# Designing a minibinder for a DUF1993 protein

Our target was a DUF1993 domain-containing protein from Pseudoruegeria.

Target sequence: MSADLHAASVPVYARYIARIPALLARDGAPEALSTRLVPGMLSAGENLHTAQGYVPRALEPLTGTQAPALPEGPHDAPTLLRRSALLSDWLAGITAQHFTDAARSHVTHRAGEADLTQGSETFLLHYALPNFFFHLVAGYSGLRAAGVALSKGDFDGFHSYPSGFAFPGTDRR

Starting binder sequence: MTLLEFFQRFVDPILDMLDKENVDPPALVAALRALEALMGAVQEAGQRGEGVEAVRQNPRYQRAFEEFKREREENRRRS

Structure prediction before any mutation:
């Protein structure tokens, strides 16, 4: 295993899950959650809700722990805030010890209509994190399109990564 | 390539447009489709044990990213 799975996941998920309450604290953001860029796209609220769902989807198989039951809807500010609070508390209890078996194992999961089996590092870095970030950006975009005053700086942690972290098979740093 | 370099190369152009420009719906849709194609390219590369070059060379990603660049240019002219 070329990366510390705890360091690559838990602080990252914790940092970005905390951005959802911060986005929702912006003037007009709760009211903008129903915004869709076009018909057929998820709304801002649906995207943020989906991003939150990717946290247990990643960390339950990697750690063998079980997330608390999350409210399923509606996709509004009170629900998103409750989901973020529950996830933040759960993440705070996850330690490097929880990853000892998962660091050498594979994850079988449903990706669309396919069942995939991937090594734990590949699953985290090439499936779970990309999907999490996609839905965060899509949620941000929906709020931005509705006129909420947001900037790239509202994702400061989005571009901040642990020292020495790298994708598998890339140059070391 | 580090994770930071990966996001700077592939994600930042989309975020820059969303942050710094008055973006109309076609440009926003193109940006999200490019990001979705990027996500798919990353997943395919992971399934094949391939690195960042396979992501960059992914045909669907390249096509979606070129469409994003065209829509971004058109958006700037309309602004």
């Amino acid at each position: 295993m070329s990366a510390d799975l705890h360091a690559a996941s838990v602080p990252v998920y914790a940092r970005y899950i905390a951005r959802i309450p911060a986005l929702l604290a912006r003037d007009g953001a709760p009211e903008a959650l129903s915004t869709r860029l076009v018909p057929g796209m998820l709304s801002a609220g649906e995207n943020l809700h989906t991003a939150q769902g990717y946290v247990p989807r990643a960390l339950e198989p990697l750690t063998g722990t079980q997330a608390p039951a999350l409210p399923e809807g509606p996709h509004d500010a009170p629900t998103l805030l409750r989901r973020s609070a529950l996830l933040s508390d759960w993440l705070a209890g996850i330690t490097a010890q929880h990853f000892t078996d998962a660091a050498r194992s594979h994850v079988t999961h449903r990706a669309g209509e396919a069942d995939l089996t991937q090594g734990s590092e590949t699953f985290l870095l090439h499936y779970a994190l990309p999907n999490f970030f996609f839905h965060l950006v899509a949620g941000y975009s929906g709020l931005r399109a509705a006129g909420v005053a947001l900037s790239k700086g509202d994702f400061d942690g989005f571009h901040s990564y642990p020292s020495g972290f790298a994708f598998p098979g890339t140059d070391r740093r | 390539m580090t994770l930071l370099e990966f996001f700077q190369r592939f994600v930042d152009p989309i975020l820059d447009m969303l942050d710094k420009e008055n973006v109309d719906p076609p440009a926003l849709v193109a940006a999200l489709r490019a990001l979705e194609a990027l996500m798919g390219a990353v997943q395919e590369a992971g399934q094949r044990g391939e690195g960042v070059e396979a992501v960059r060379q992914n045909p669907r990603y390249q096509r979606a990213f070129e469409e994003f660049k065209r829509e971004r240019e058109e958006n700037r002219r309309r602004s």

Every structure here was a computer model, and every effect on binding was predicted from those models, not measured.

## Asp19Met + Leu35Ile

The first candidate removed a charge from the binder's helix 1 and rebranched a leucine in helix 2. The parent, our starting design, had no reliable placement on the target, so neither residue had known partners. The pair was predicted to impair binding. The candidate's placement was also uncertain, leaving the loss unexplained.

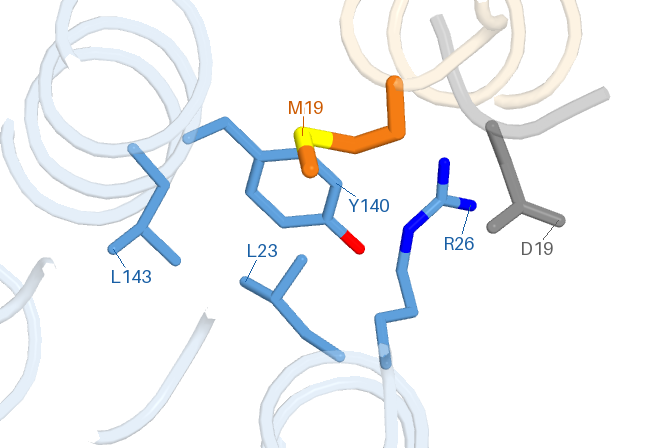
Asp19Met near target Leu23, Arg26, Tyr140 and Leu143, with the old binder overlaid on the new pose; the old side chain is gray, the new one orange and the target's residues blue. The close-ups each come from a single predicted structure, whose polar contacts are dashed; some don't hold up in repeat predictions, and the text doesn't count them.

## Phe7Tyr + Leu18Thr

Next, two hydrophobic residues in helix 1, neither with established contacts, gave way to hydroxyl-bearing ones. Predicted affinity hardly moved. The added polarity did not settle the binder anywhere, and we kept the parent.

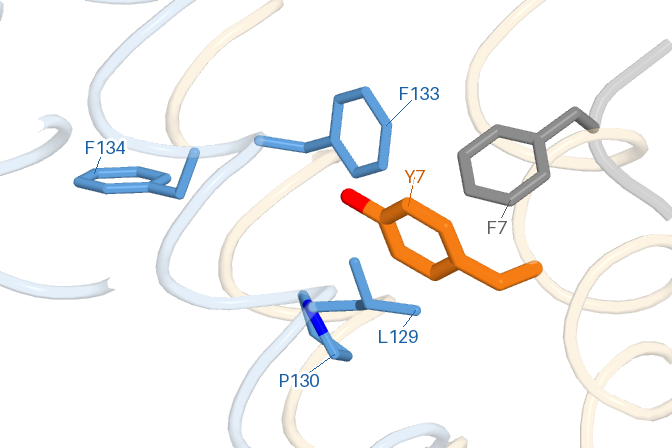
Phe7Tyr near target Leu129, Pro130, Phe133 and Phe134, with the old binder overlaid.

## Phe7Ser + Leu28Glu

Here the ring at position 7 went altogether, and helix 2 acquired an acid in place of a leucine. What the old residues touched was unknown. The computed effect was about neutral. With neither design reliably docked, that told us little about these positions' tolerance.

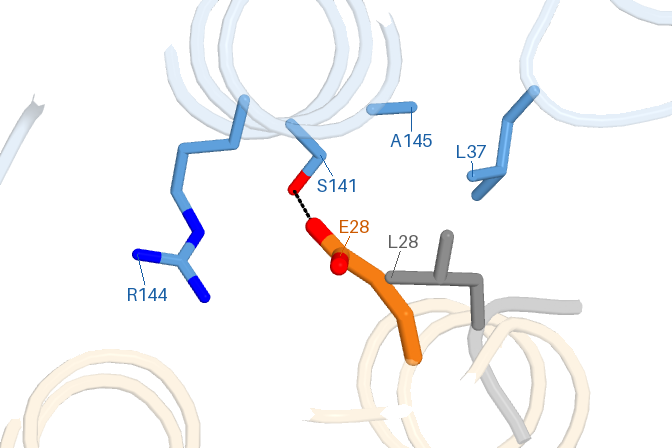
Leu28Glu beside target Leu37, Ser141, Arg144 and Ala145.

## Leu3Thr + Val11Arg

This candidate made helix 1 more polar and added a long, positive side chain, again at positions without defined partners. Predicted affinity stayed roughly level. No trustworthy interface appeared, and neither change was kept.

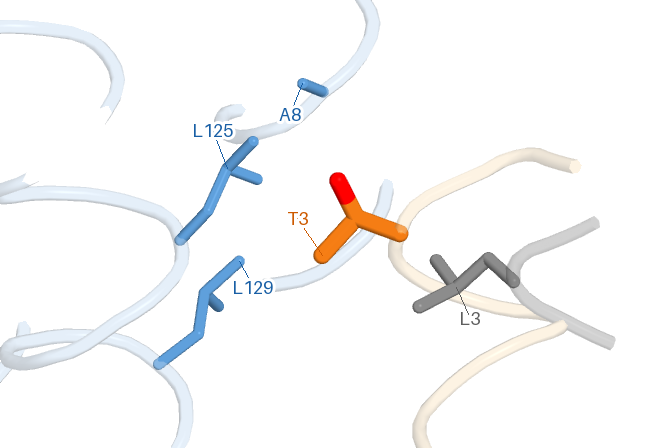
Leu3Thr near target Ala8, Leu125 and Leu129, with the old binder overlaid.

## Leu3Gly + Val42Arg

Now Leu3 lost its side chain entirely, while Val42 in helix 2 became arginine. We had no dependable contacts for either. The pair was predicted to leave binding much as it was. Glycine tends to loosen helices, but any such cost was hidden in this undocked design.

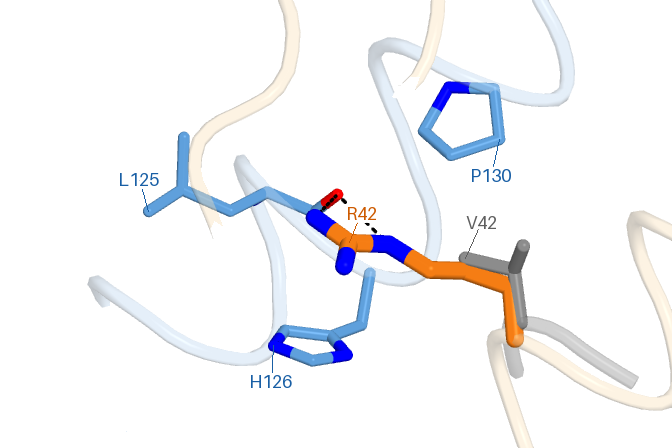
Val42Arg beside target Leu125, His126 and Pro130.

## Leu15Gln + Glu36Met

These changes ran in opposite directions: hydrophobic to polar in helix 1, and charged to hydrophobic in helix 2. Neither old residue had a known partner. Predicted affinity fell. Rearranging the binder's nonpolar surface may have been costly, though no reliable contacts supported that idea.

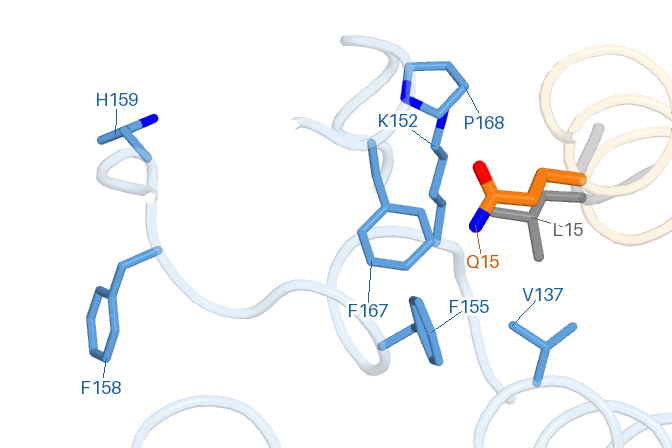
Leu15Gln with target Val137, Lys152, Phe155, Phe158, His159, Phe167 and Pro168.

## Asp19Gln + Gln43Glu

This pair effectively moved a negative charge from helix 1 to helix 2, between positions whose contacts were unresolved. It was computed to be unfavorable. The binder remained unplaced, but a second setback involving Asp19 suggested that its acid might matter.

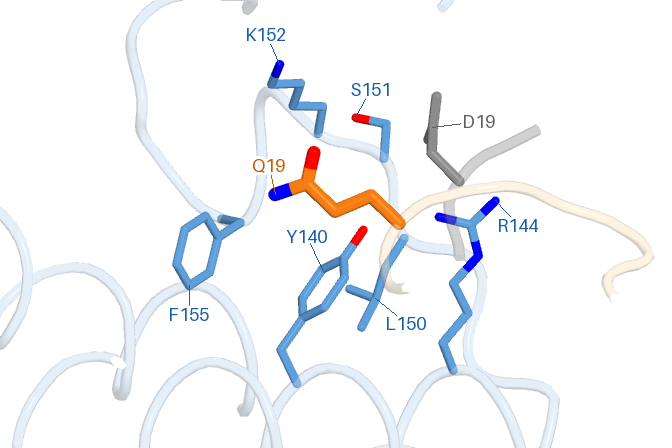
Asp19Gln with target Tyr140, Arg144, Leu150, Ser151, Lys152 and Phe155.

## Phe7Tyr + Leu35Arg

Tyrosine returned at position 7, now with a positive charge replacing Leu35. The parent offered no firm contacts for either site. Predicted affinity was lower, and docking stayed uncertain. Since Phe7Tyr had appeared in a neutral pair, suspicion leaned toward position 35, where isoleucine had also accompanied a loss.

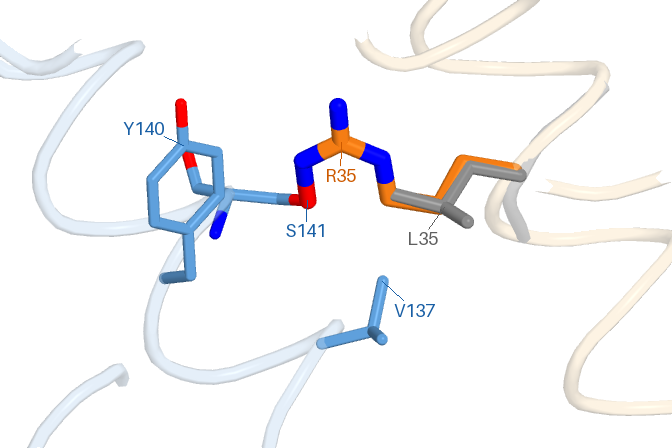
Leu35Arg near target Val137, Tyr140 and Ser141, with the old binder overlaid.

## Phe7Ala + Leu28Phe

Here we took an aromatic ring from helix 1 and put one on helix 2, with the old residues' partners still unknown. The changes were predicted to diminish binding. Without a credible complex, we could not separate lost bulk from added bulk as the cause.

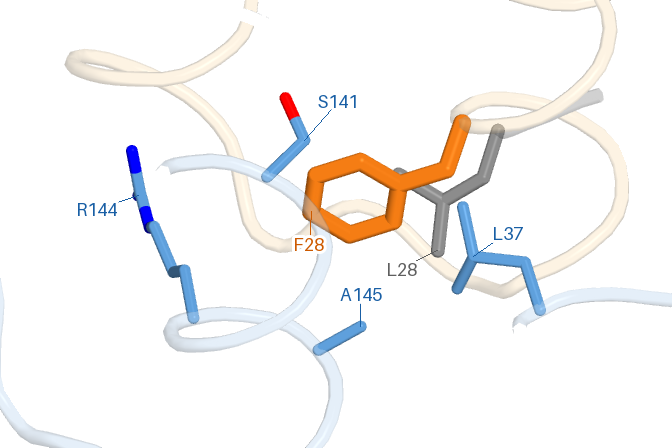
Leu28Phe beside target Leu37, Ser141, Arg144 and Ala145.

## Leu15Ile + Asp19Trp

These positions lay one turn apart in helix 1, both without assigned contacts. One received a β-branched side chain, the other a large indole. Down went the predicted affinity, with placement still unresolved. Every replacement of Asp19 had now accompanied a loss, though always alongside another change.

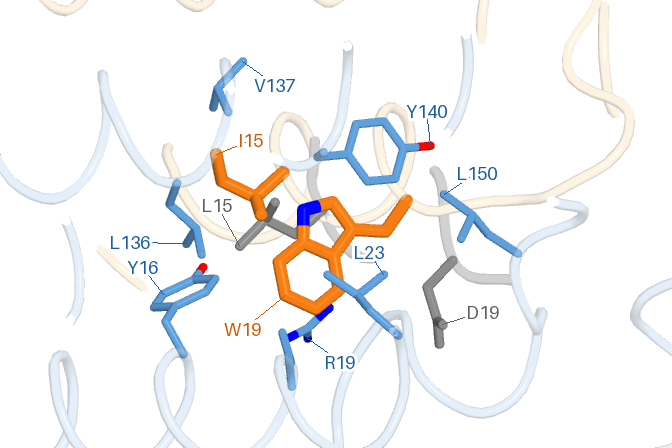
Leu15Ile + Asp19Trp near target Tyr16, Arg19, Leu23, Leu136, Val137, Tyr140 and Leu150, with the old binder overlaid.

## Met1Ile + Leu32Phe

This candidate altered the binder's flexible-looking start and enlarged a hydrophobic residue in helix 2. Neither had identifiable partners. Predicted affinity was essentially unchanged. The extra ring brought no defined interface, so the parent stayed.

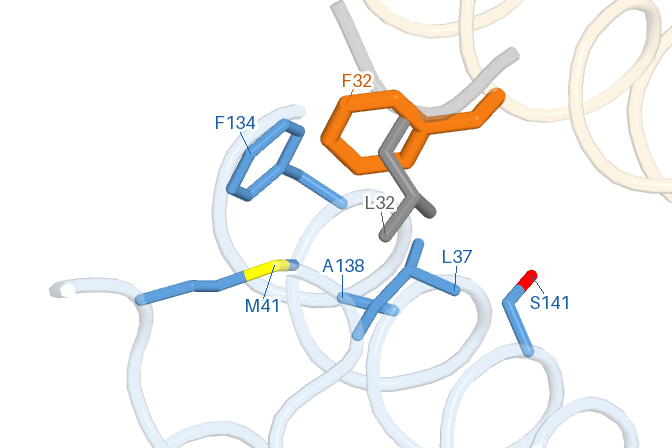
Leu32Phe with target Leu37, Met41, Phe134, Ala138 and Ser141.

## Leu28Phe + Gln43Tyr

Both changes put rings on helix 2, at sites with no established contacts. The computed result was close to a tie, and the binder again lacked a convincing position. Leu28Phe had fared differently with Phe7Ala, a reminder of how little a pair says about either member.

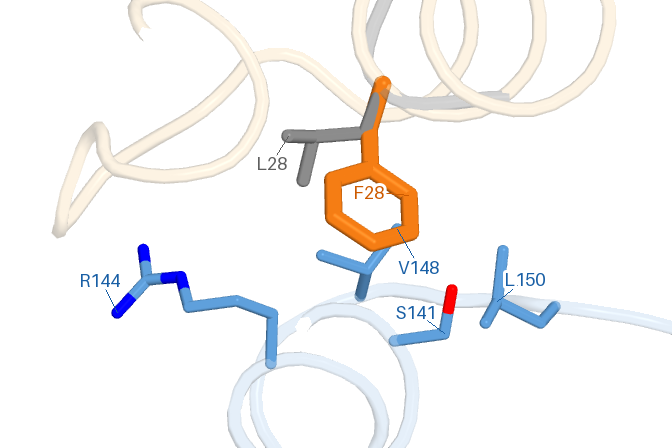
Leu28Phe near target Ser141, Arg144, Val148 and Leu150, with the old binder overlaid.

## Phe6Tyr + Lys69Glu

Next came a hydroxyl on Phe6 in helix 1 and a charge reversal in helix 4. As before, we could not say what the old residues touched. Predicted affinity rose sharply, and this candidate became the parent.

The binder now had a defined place on the target, yet neither Tyr6 nor Glu69 touched it consistently. Direct contacts therefore did not explain the gain. Perhaps the changes affected how the binder's helices sat together, or its overall charge, but we could credit neither individually.

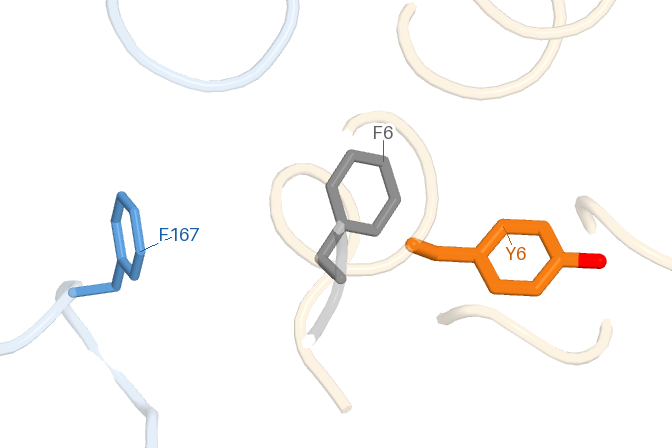
Phe6Tyr shown with target Phe167.

## Leu28Met + Met39Phe

In the new parent, Leu28 rested against target Leu37 and Ser141, and Met39 lay against target Pro130, Asn131 and Phe134. We replaced both helix 2 residues, and predicted affinity fell steeply.

Met28 kept target Leu37 but traded Ser141 for Ala145, while Phe39 traded target Asn131 for Phe133. The binder shifted. Its Leu32 reached target Met41, but its Thr2 left target Thr170, and its Leu4 lost target Pro130 and Phe167. A rigid ring may have fitted poorly where methionine could bend, although Leu28Met could also have contributed. The parent stayed.

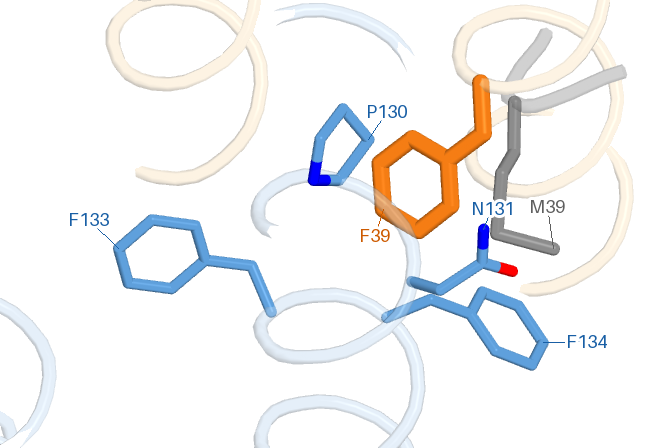
Met39Phe beside target Pro130, Asn131, Phe133 and Phe134.

## Lys20Ala + Glu36Phe

The binder's Lys20, in helix 1, hydrogen-bonded through its backbone to target Arg144, and its Glu36, in helix 2, leaned on target Phe134. Making both nonpolar was predicted to impair binding severely.

The candidate lost its defined placement, so there were no new contacts to read. Alanine could in principle have kept a backbone bond. Position 36 may therefore have needed its charge, which would fit the earlier loss involving methionine there, but neither change was isolated. We discarded both.

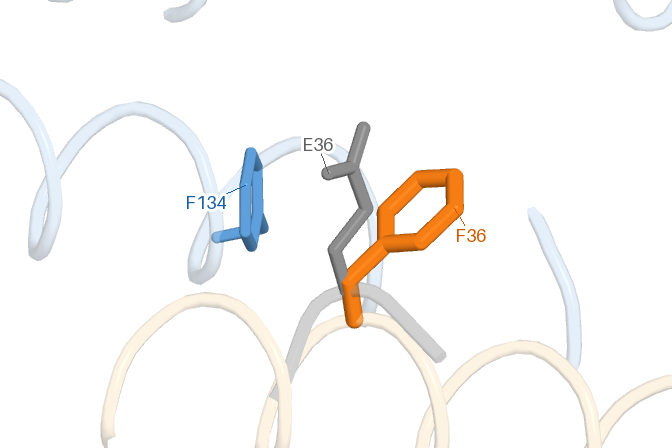
Glu36Phe beside target Phe134.

## Leu4Met + Val29Leu

Leu4 in helix 1 nestled among target Leu129, Pro130, Phe133 and Phe167. Val29 in helix 2 met target Leu37, Val38 and Met41. Both replacements preserved hydrophobic character, and predicted affinity was much lower.

Leu29 kept the same partners, and Met4 lost only Phe167. Farther away, binder Val11 lost target Phe158, and binder Asp19 lost its packing against target Lys152. Binder Gln47 gave up a hydrogen bond to the backbone of target Thr117 and touched target Leu116 instead. Small differences in shape may thus have disturbed the wider fit. We kept the parent.

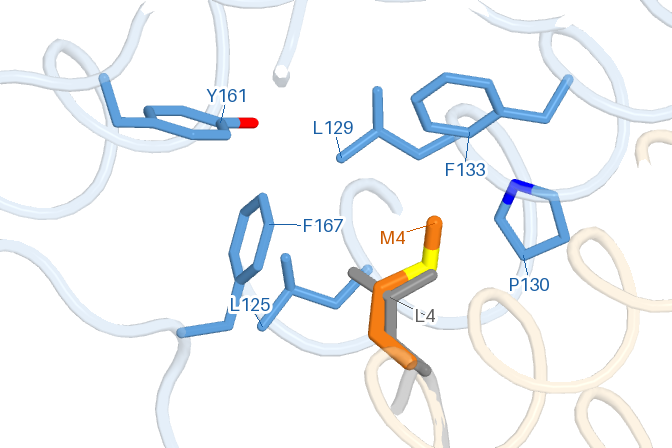
Leu4Met with target Leu125, Leu129, Pro130, Phe133, Tyr161 and Phe167.

## Pro13Ala + Phe65Leu

This candidate removed a proline from helix 1 and reduced a side chain in helix 4. Neither old residue touched the target consistently. The pair was predicted to boost binding, and we carried it forward.

Ala13 now sat against target Phe165 and Phe167, and Leu65 reached target Pro168. As the binder shifted, its Val11 moved from target Phe158 to Phe155, its Leu15 met target Tyr140, and its Asp19 formed a salt bridge with target Arg144. Binder Thr2 and Leu4 lost target Thr170 and Phe167, respectively, so those contacts were apparently dispensable. Alanine restores a backbone hydrogen-bond donor and may have let helix 1 lie more snugly, though Phe65Leu may share the credit.

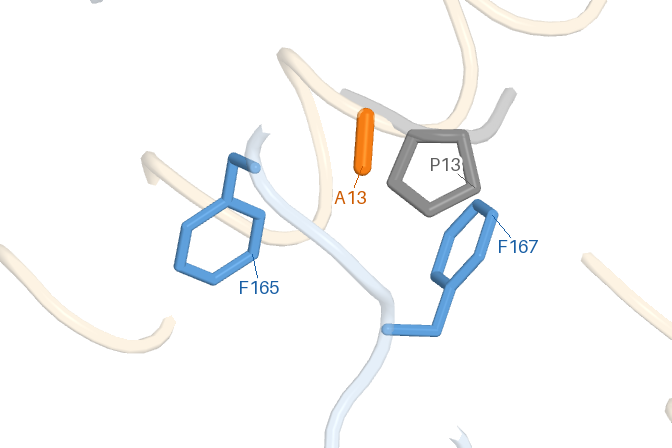
Pro13Ala beside target Phe165 and Phe167.

## What the predictions favored

The best design carried Phe6Tyr + Pro13Ala + Phe65Leu + Lys69Glu. Its interface was modelled with confidence, and its predicted affinity was far higher than the start's.

Final binder sequence: MTLLEYFQRFVDAILDMLDKENVDPPALVAALRALEALMGAVQEAGQRGEGVEAVRQNPRYQRALEEFEREREENRRRS

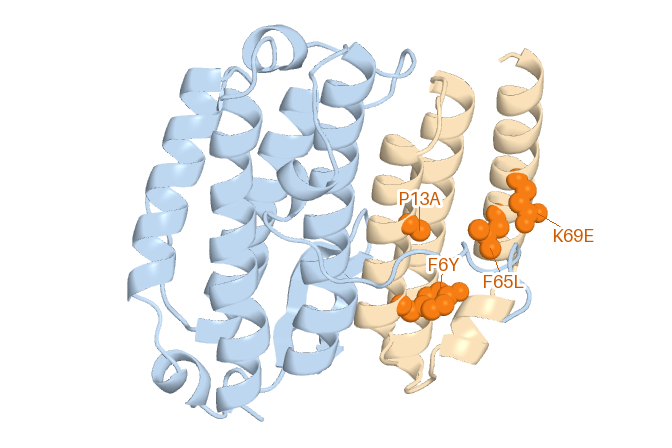
The final complex, with the target pale blue, the binder pale orange and side chains differing from the start as orange spheres.

The predictions favored a broad, mostly hydrophobic face. On binder helix 1, Leu4 and Phe7 covered the area around target Pro130, while Val11, Leu15 and Leu18 lay along target Val137, Phe155 and Tyr140. Binder Phe10, Ala13, Ile14 and Met17 gathered around target Phe167, joined by Phe68 and Arg72 from helix 4, with Leu65 on neighboring target Pro168. On binder helix 2, aliphatic Leu28 and Val29 met target Leu37, and Leu35, Glu36 and flexible Met39 surrounded target Phe134.

The models also favored acids facing the target's basic patch. Binder Asp12 and Asp16 paired with target Lys152, and binder Asp19 with target Arg144, although Asp12 also sat near the like charge of target Asp156.

What to avoid was less certain, because every change came with a partner. The predictions argued against losing the acids at binder positions 19 and 36, replacing Leu15 or Leu35, and reshaping the pairs Leu4 and Val29 or Leu28 and Met39. They favored keeping those side chains, retaining Tyr6 and Glu69 together, and pairing a small, helix-friendly residue at position 13 with leucine at 65.